Scientist: The target is the clathrin/coatomer adaptor adaptin-like N-terminal domain-containing protein from Lactuca sativa.

Target sequence: MPYAALKAREYLDKPAIHETMVKVSAYLLGEYSHLLARRPGCSPKDIFVIIHEKLPTVSTPTISILLSTYAKILMHSQPPDPELQNQIWAIFSKYETCIDTEIQQRAVQLFIFNSTLAKILNF

Starting minibinder: NEYQKEMDKIVDEFKKEVDEIFKKYKDGDISKEELKKKAQKAVSKRVNLAYRARVYNVFGNDPEALKVLIKLQ

Here is the predicted structure of the unmutated complex.
């Protein structure tokens, strides 16, 4: 598991990555990247940035996986960097008006889950 | 539409779980630190459920991605 996540992180550095590998890498990093956080280039922000760079290149089903990965990044980085939190929440807000109803609902749900947790942890 | 109803149910169940955790705190059954830990578990469960449902659908429709995912795990 940690080895697979490390390979996924390294794969995303490649200039011509196929959408299949973006999809797999985003899943694995969402699940396991918190185990890599102490490594150079693997902070929560680093993981978010390298995945988010691929967003314009992928199809709608892969976007839904990316949104879920962003929610998991925030969930594992408590307390999160306020700037990273604002960036990810802005992305959720953007996709709440998406024509694709699966994406729209996912963005709404993930925002509810993350914002509720943030409120409780600051309690 | 069926998928939409299921997702709304997940949010409602989450809100009920959070309310129950706060009730236990107000009743003195759990500490503030236990409240935070239980809330983190509740959110993790819901994020993982939503994530897994979508992962199964997307990877089930992409045999090459599924093969790569299985091989790496």
């Amino acid at each position: 598991m940690p080895y697979a996540a490390l390979k996924a992180r390294e794969y995303l550095d490649k200039p011509a990555i196929h959408e299949t590998m973006v999809k797999v890498s985003a899943y694995l990093l969402g699940e396991y990247s918190h185990l890599l956080a102490r490594r150079p280039g693997c902070s929560p922000k680093d993981i978010f940035v390298i995945i988010h760079e691929k967003l314009p290149t992928v199809s709608t089903p892969t976007i839904s996986i990316l949104l879920s990965t962003y929610a998991k990044i925030l969930m594992h980085s408590q307390p999160p960097d306020p700037e990273l939190q604002n960036q990810i929440w802005a992305i959720f807000s953007k996709y709440e008006t998406c024509i694709d109803t699966e994406i729209q609902q996912r963005a709404v749900q993930l925002f509810i889950f993350n914002s509720t947790l943030a409120k409780i942890l600051n309690f | 539409n069926e998928y939409q109803k299921e997702m709304d149910k997940i949010v409602d169940e989450f809100k009920k779980e959070v309310d129950e955790i706060f009730k236990k705190y107000k009743d003195g059954d759990i500490s503030k630190e236990e409240l935070k830990k239980k809330a983190q578990k509740a959110v993790s469960k819901r994020v993982n459920l939503a994530y897994r449902a979508r992962v199964y659908n997307v990877f089930g429709n992409d045999p090459e991605a599924l093969k790569v995912l299985i091989k790496l795990q």

All the structures and binding outcomes we discuss are computed, not measured.

The first mutant puts lysine in place of the binder's Tyr56, a helix 2 residue with no lasting target contact. What happens to affinity?

Colleague: Predicted affinity rises, making this the running best. Lys56 makes no lasting contact either, though binder Gln4 gains a hydrogen bond to target Gln105 and binder Ala50 loses one to target Arg106. The contacts offer no direct explanation.

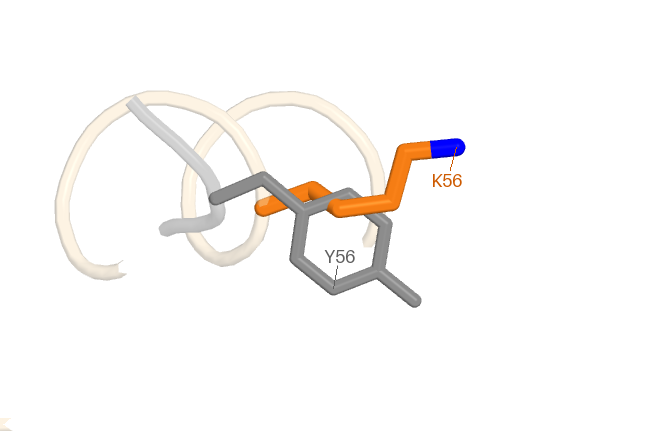
Lysine in place of binder Tyr56, with the old side chain gray and the new one orange; target residues, otherwise blue, are too distant to appear. These views use one predicted model apiece and draw its polar contacts as dashes; some don't hold up in repeat predictions, and the text doesn't count them.

Scientist: Binder Val47, in helix 2, nestles against target Ala71, Lys72, Met75 and Phe113. Is arginine in its place a downgrade?

Colleague: Yes, a large predicted downgrade, with no reliable bound structure. This largely nonpolar site probably cannot accommodate a long, charged side chain.

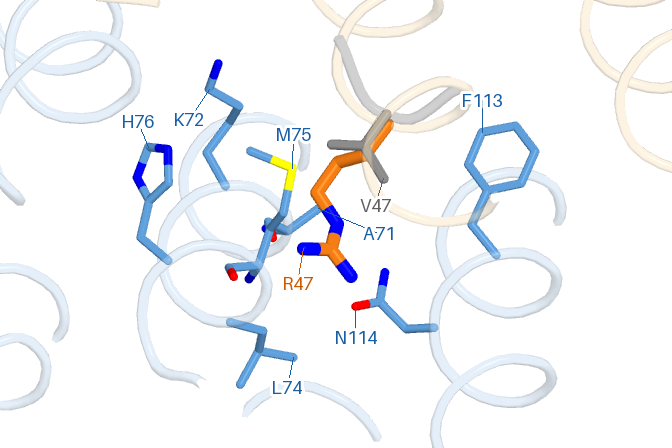
Arginine in place of binder Val47, overlaid on the earlier pose near target Ala71, Lys72, Met75 and Phe113.

Scientist: Binder Val55 touches target Tyr27, and the binder's terminal Gln73 touches target Met1 and Leu28. Predict the consequence of leucine in place of Val55 and proline in place of Gln73.

Colleague: Much weaker engagement is expected. No dependable pose emerges, so contacts cannot tell us which mutation is responsible.

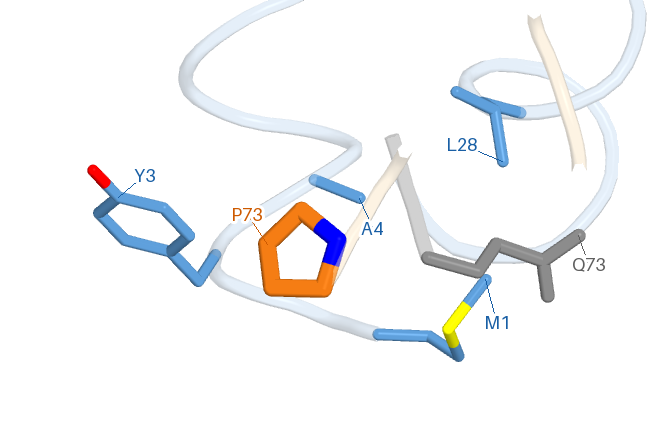
Proline in place of binder Gln73, with target Met1, Tyr3, Ala4 and Leu28.

Scientist: Next the binder gets glutamate in place of Gln40 and valine in place of both Ala50 and Ala65. Gln40 rests on target Gln78 and Leu117, Ala50 grazes target Gln109 and Phe113, and Ala65 skims the target around Val24. How does affinity respond?

Colleague: Predicted affinity falls sharply. The valines meet target Phe113 and Val24, but Glu40 hardly reaches Leu117, and binder Leu69 loses Val24. The new charge or crowding by the valines could be responsible.

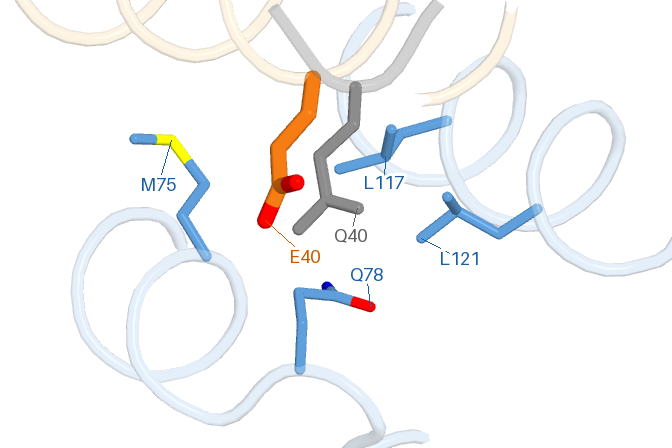
Glutamate in place of binder Gln40, with target Met75, Gln78, Leu117 and Leu121.

Scientist: In binder helix 2, Leu35 contacts target Phe123, and Val43 contacts target Phe113 and Leu117. Is tyrosine in place of Leu35, with isoleucine in place of Val43, a step down?

Colleague: Yes, a steep one in the prediction, and the binder cannot be placed with confidence. One or both sites may lack room for a larger residue.

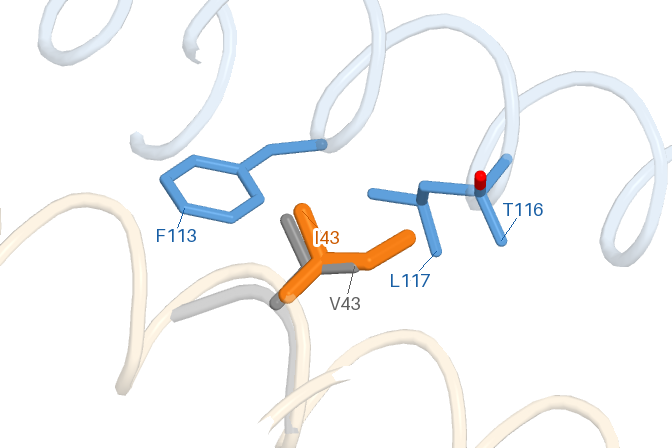
Isoleucine in place of binder Val43, overlaid on the earlier pose near target Phe113, Thr116 and Leu117.

Scientist: What engagement do you expect with methionine in place of binder Gln40, beside target Gln78 and Leu117, and leucine in place of binder Val55, beside target Tyr27?

Colleague: Weaker engagement is predicted. Both keep their partners and Met40 adds target Leu121, so their contacts don't explain it. Leu55 has now appeared in two losing mutants, though never alone.

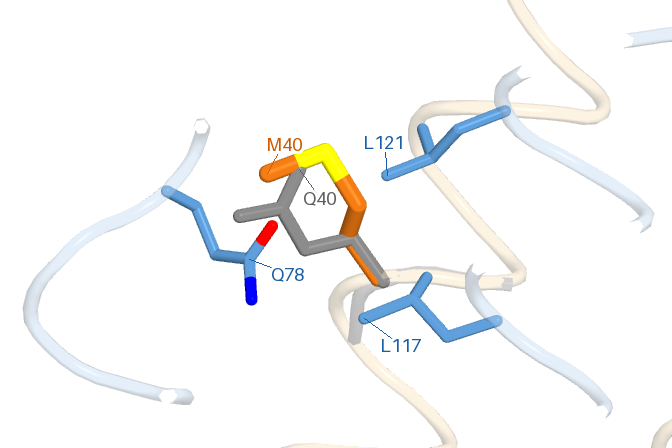
Methionine in place of binder Gln40, with target Gln78, Leu117 and Leu121.

Scientist: Now the binder has tyrosine in place of Phe14, alanine in place of Val47 and tryptophan in place of Tyr51. Phe14 and Val47 both touch target Phe113, while Tyr51 hydrogen-bonds to the backbone of target Tyr27 and lies against Glu31, Ser68 and Lys72. What happens to affinity?

Colleague: Computed affinity drops heavily, leaving no trustworthy pose. Alanine might leave a cavity, or tryptophan might crowd its site, but the effects cannot be separated.

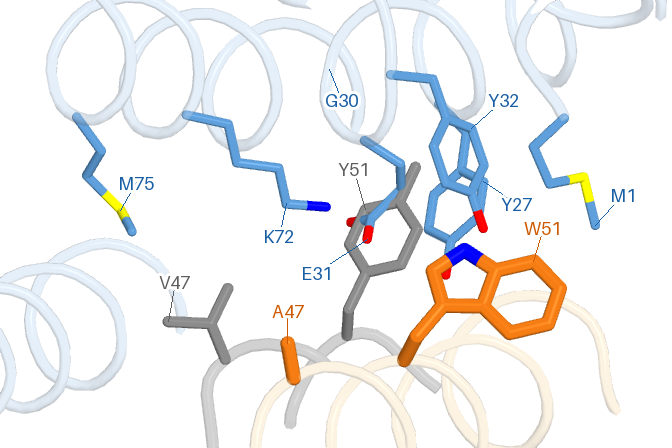
Tryptophan in place of binder Tyr51 and alanine in place of Val47, with target Tyr27, Glu31, Lys72 and Met75.

Scientist: Binder Arg54 hydrogen-bonds to target Ser64 and Ser68, close to target Arg106. Is glutamine in its place a downgrade, when paired with isoleucine in place of binder Gln40, by target Gln78 and Leu117?

Colleague: No, a predicted upgrade, and both mutations join the running best. Gln54 keeps the serine hydrogen bonds, adds one to the backbone of Ser64 and touches target Ile65. Ile40 shifts to target Leu121. Relief of repulsion between the arginines plausibly helps, as may the nonpolar contact.

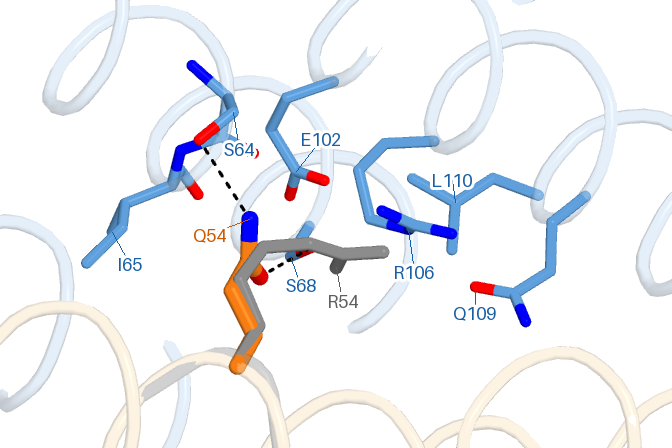
Glutamine in place of binder Arg54, with target Ser64, Ile65, Ser68 and Arg106.

Scientist: In binder helix 1, Met7 touches target Arg106 and has a backbone hydrogen bond with Gln109, while Val11 touches target Gln109 and Phe113. Predict the effect of glutamine in place of Met7 and leucine in place of Val11.

Colleague: Stronger engagement is expected, and both carry forward. Gln7 retains those contacts and adds a hydrogen bond to Gln109, while Leu11 moves onto target Ile112. Each probably suits its partner, amide with amide and hydrocarbon with hydrocarbon.

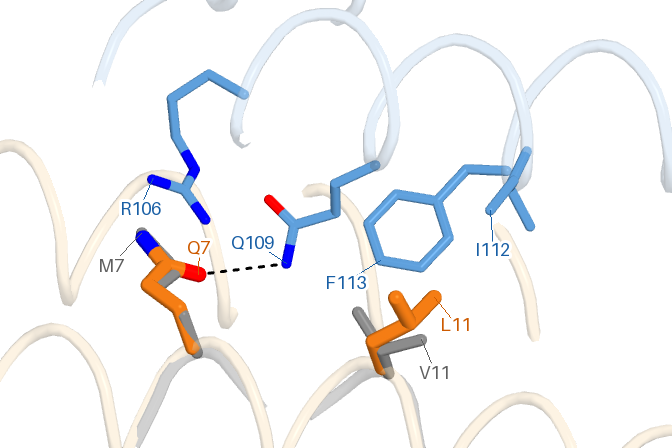
Glutamine in place of binder Met7 and leucine in place of Val11, with target Arg106, Gln109, Ile112 and Phe113.

Scientist: Binder Lys32 leans on target Phe123, Lys36 hydrogen-bonds to the backbone of target Leu121, and Ser44 brushes target Met75. How does affinity change with serine in place of both lysines and tryptophan in place of Ser44?

Colleague: Modelled affinity falls. Trp44 reaches target Met75 and His76, but Ser32 loses contact and Ser36 only grazes target Ile120. The serines are probably too short to hold the target's C-terminal end.

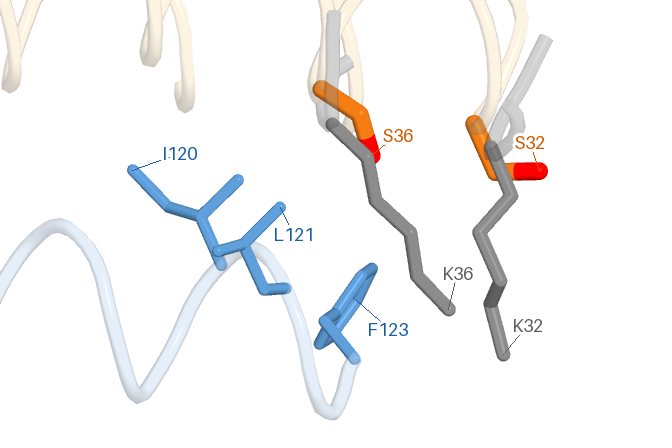
Serine in place of binder Lys32 and Lys36, with target Ile120, Leu121 and Phe123.

Scientist: Asp62, in a binder loop, forms a salt bridge with target Lys23. Is alanine in its place a downgrade?

Colleague: Yes, a predicted downgrade. Ala62 has no stable partner, and binder Val58 also loses Lys23. The charge pair likely anchors this loop.

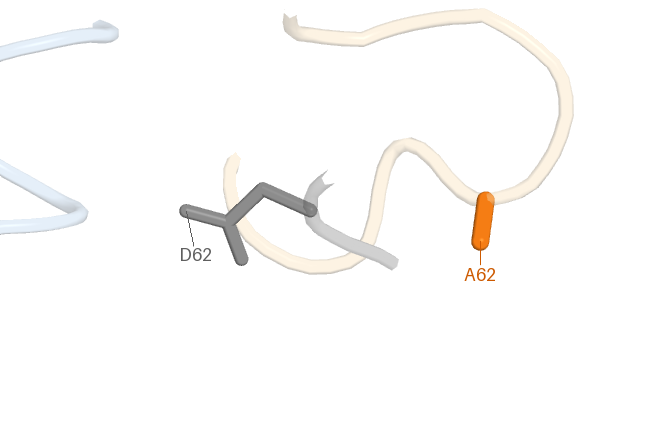
Alanine in place of binder Asp62, with the old binder overlaid on the new pose and no target residue near enough to draw.

Scientist: Binder Val43 sits against target Met75, Phe113 and Leu117, whereas binder Asn57 has no regular partner. What follows from threonine in place of Val43 and histidine in place of Asn57?

Colleague: Essentially no change in predicted engagement, so the running best stays. Thr43 keeps the same neighbours and His57 finds none. Threonine's valine-like shape probably preserves the fit.

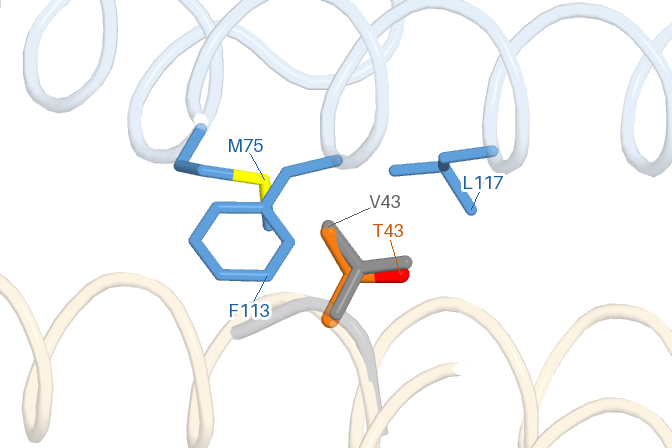
Threonine in place of binder Val43, with target Met75, Phe113 and Leu117.

Scientist: Binder Lys32 contacts target Phe123, and Leu72, in binder helix 3, lightly touches a patch including target Met21, Val24 and Leu28. What happens to affinity with valine in place of Lys32 and lysine in place of Leu72?

Colleague: It is predicted to fall. Val32 scarcely reaches Phe123, and the new lysine only skims target Ala4 and Leu28. Lost reach or a charge beside a nonpolar patch could account for it.

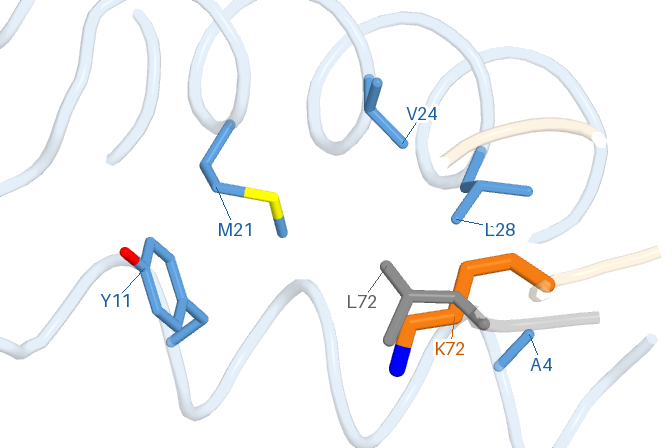
Lysine in place of binder Leu72, with target Ala4, Tyr11, Met21, Val24 and Leu28.

Scientist: Binder Arg46 lies on target Phe113, which binder Ala50 just brushes. Is isoleucine in place of Arg46, with methionine in place of Ala50, a step down?

Colleague: Yes, a large one, as modelled. Both contact Phe113, but binder Gln7 loses its hydrogen bonds with target Gln109. Bulk at position 50 may disturb helix 1, though neither mutation is isolated.

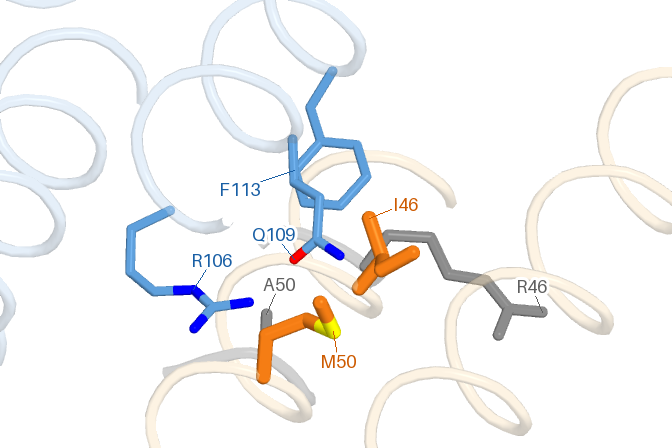
Methionine in place of binder Ala50 and isoleucine in place of Arg46, with target Arg106, Gln109 and Phe113.

Scientist: Binder Gln7 hydrogen-bonds to target Gln109, and binder Tyr51 to the backbone of target Tyr27. Predict the consequence of leucine in place of Gln7 and phenylalanine in place of Tyr51.

Colleague: Engagement is expected to weaken. Packing largely survives, but both side-chain hydrogen bonds disappear, and either loss could matter.

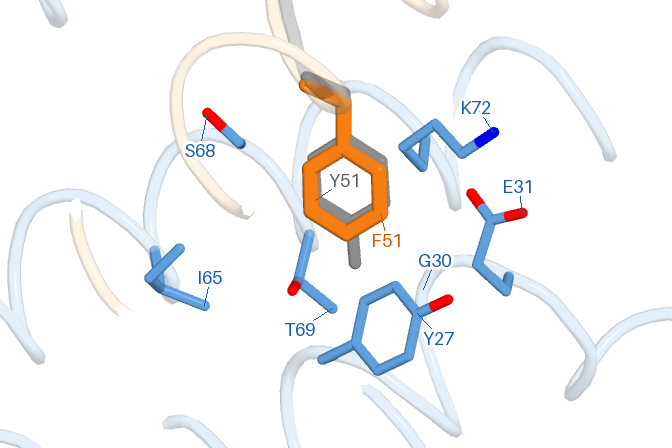
Phenylalanine in place of binder Tyr51, with target Tyr27, Glu31, Ser68 and Lys72.

Scientist: Now the binder takes methionine in place of Gln4, phenylalanine in place of Val18 and threonine in place of Tyr51. Gln4 hydrogen-bonds to target Glu102, Val18 touches target Thr116, and Tyr51 bridges target Tyr27 and Lys72. Where does affinity go?

Colleague: Predicted affinity rises, and all three enter the running best. Met4 lies along target Thr101, Glu102 and Gln105, Phe18 adds target Ile120, and Thr51 gives up Tyr27 but hydrogen-bonds to Lys72. Broader helix 1 packing and the replacement hydrogen bond may both contribute.

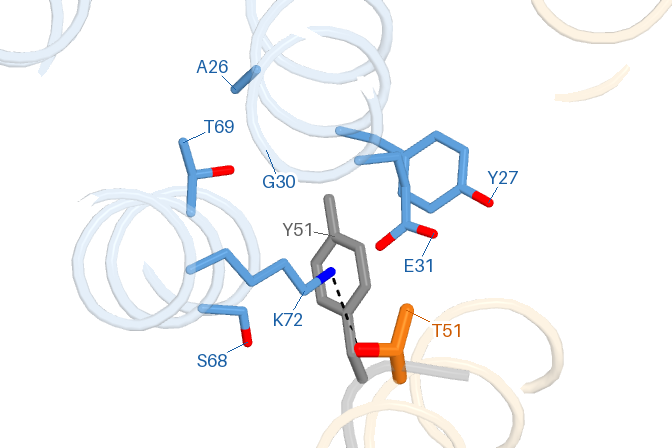
Threonine in place of binder Tyr51, with target Tyr27, Glu31, Ser68 and Lys72.

Scientist: Val68, in binder helix 3, meets target Met21 and Val24. Is leucine in its place a downgrade?

Colleague: No, essentially a lateral move in the prediction, and it isn't kept. Leu68 adds target Thr20 while binder Gln73 loses target Leu28, perhaps an even trade.

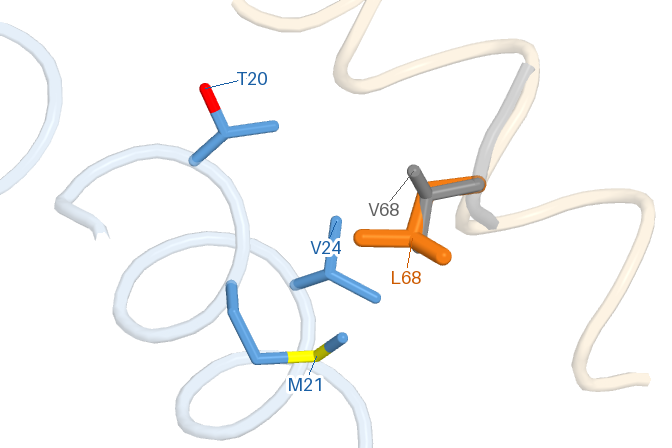
Leucine in place of binder Val68, with target Thr20, Met21 and Val24.

Scientist: Binder Phe14 rests on target Ile112, Phe113 and Thr116. What does tyrosine in its place do on its own?

Colleague: Predicted engagement is about the same, so Phe14 stays. Tyr14 keeps Ile112 and Phe113 and hydrogen-bonds to Thr116, which may only repay the cost of taking its hydroxyl out of water. This suggests the earlier mutant containing Tyr14 suffered from Ala47 or Trp51, although the background differed.

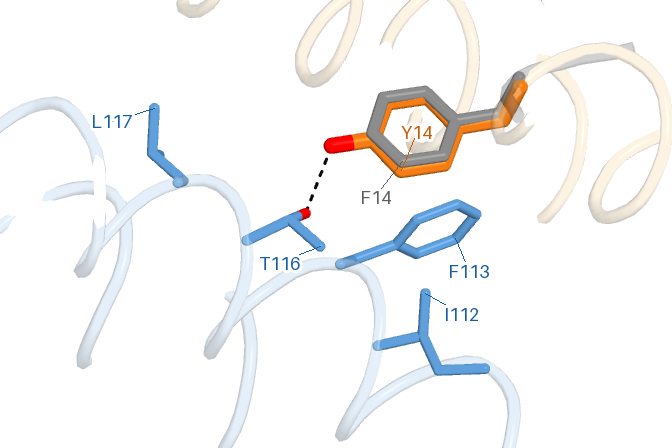
Tyrosine in place of binder Phe14, with target Ile112, Phe113, Thr116 and Leu117.

Scientist: Which design is best overall?

Colleague: The one carrying Met4, Gln7, Leu11, Phe18, Ile40, Thr51, Gln54 and Lys56, which is predicted to bind far better than the start.

Its sequence: NEYMKEQDKILDEFKKEFDEIFKKYKDGDISKEELKKKAIKAVSKRVNLATRAQVKNVFGNDPEALKVLIKLQ

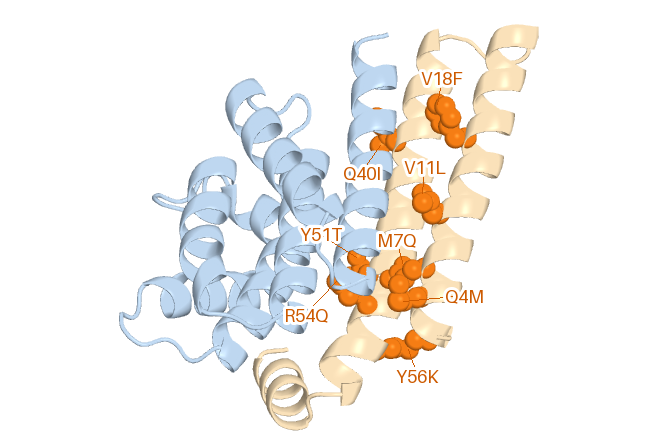
The final complex, with the target pale blue, the binder pale orange and side chains that differ from the start as orange spheres.

Scientist: What does this target want from a binder?

Colleague: The predictions favor nonpolar cover for target Ile112, Phe113, Leu117, Ile120 and Leu121. In the binder, that means aromatics at 14 and 18, aliphatic residues at 11 and 40, and compact, valine-shaped ones at 43 and 47. Long side chains at 32 and 36 reach the target's C-terminal end, while binder Phe59 and nonpolar helix 3 residues cover target Val24, Tyr27 and Leu28.

They also favor matched polar partners: binder Gln7 with target Gln109, Thr51 with target Lys72, neutral Gln54 with target Ser64 and Ser68, and Asp62 with target Lys23.

The clearest things to avoid are arginine at binder position 47 and losing the Asp62 salt bridge. More tentatively, because those mutations came in groups, the predictions disfavor extra bulk at 35, 43, 50 and 55, negative charge at 40, and positive charge at 54 or 72.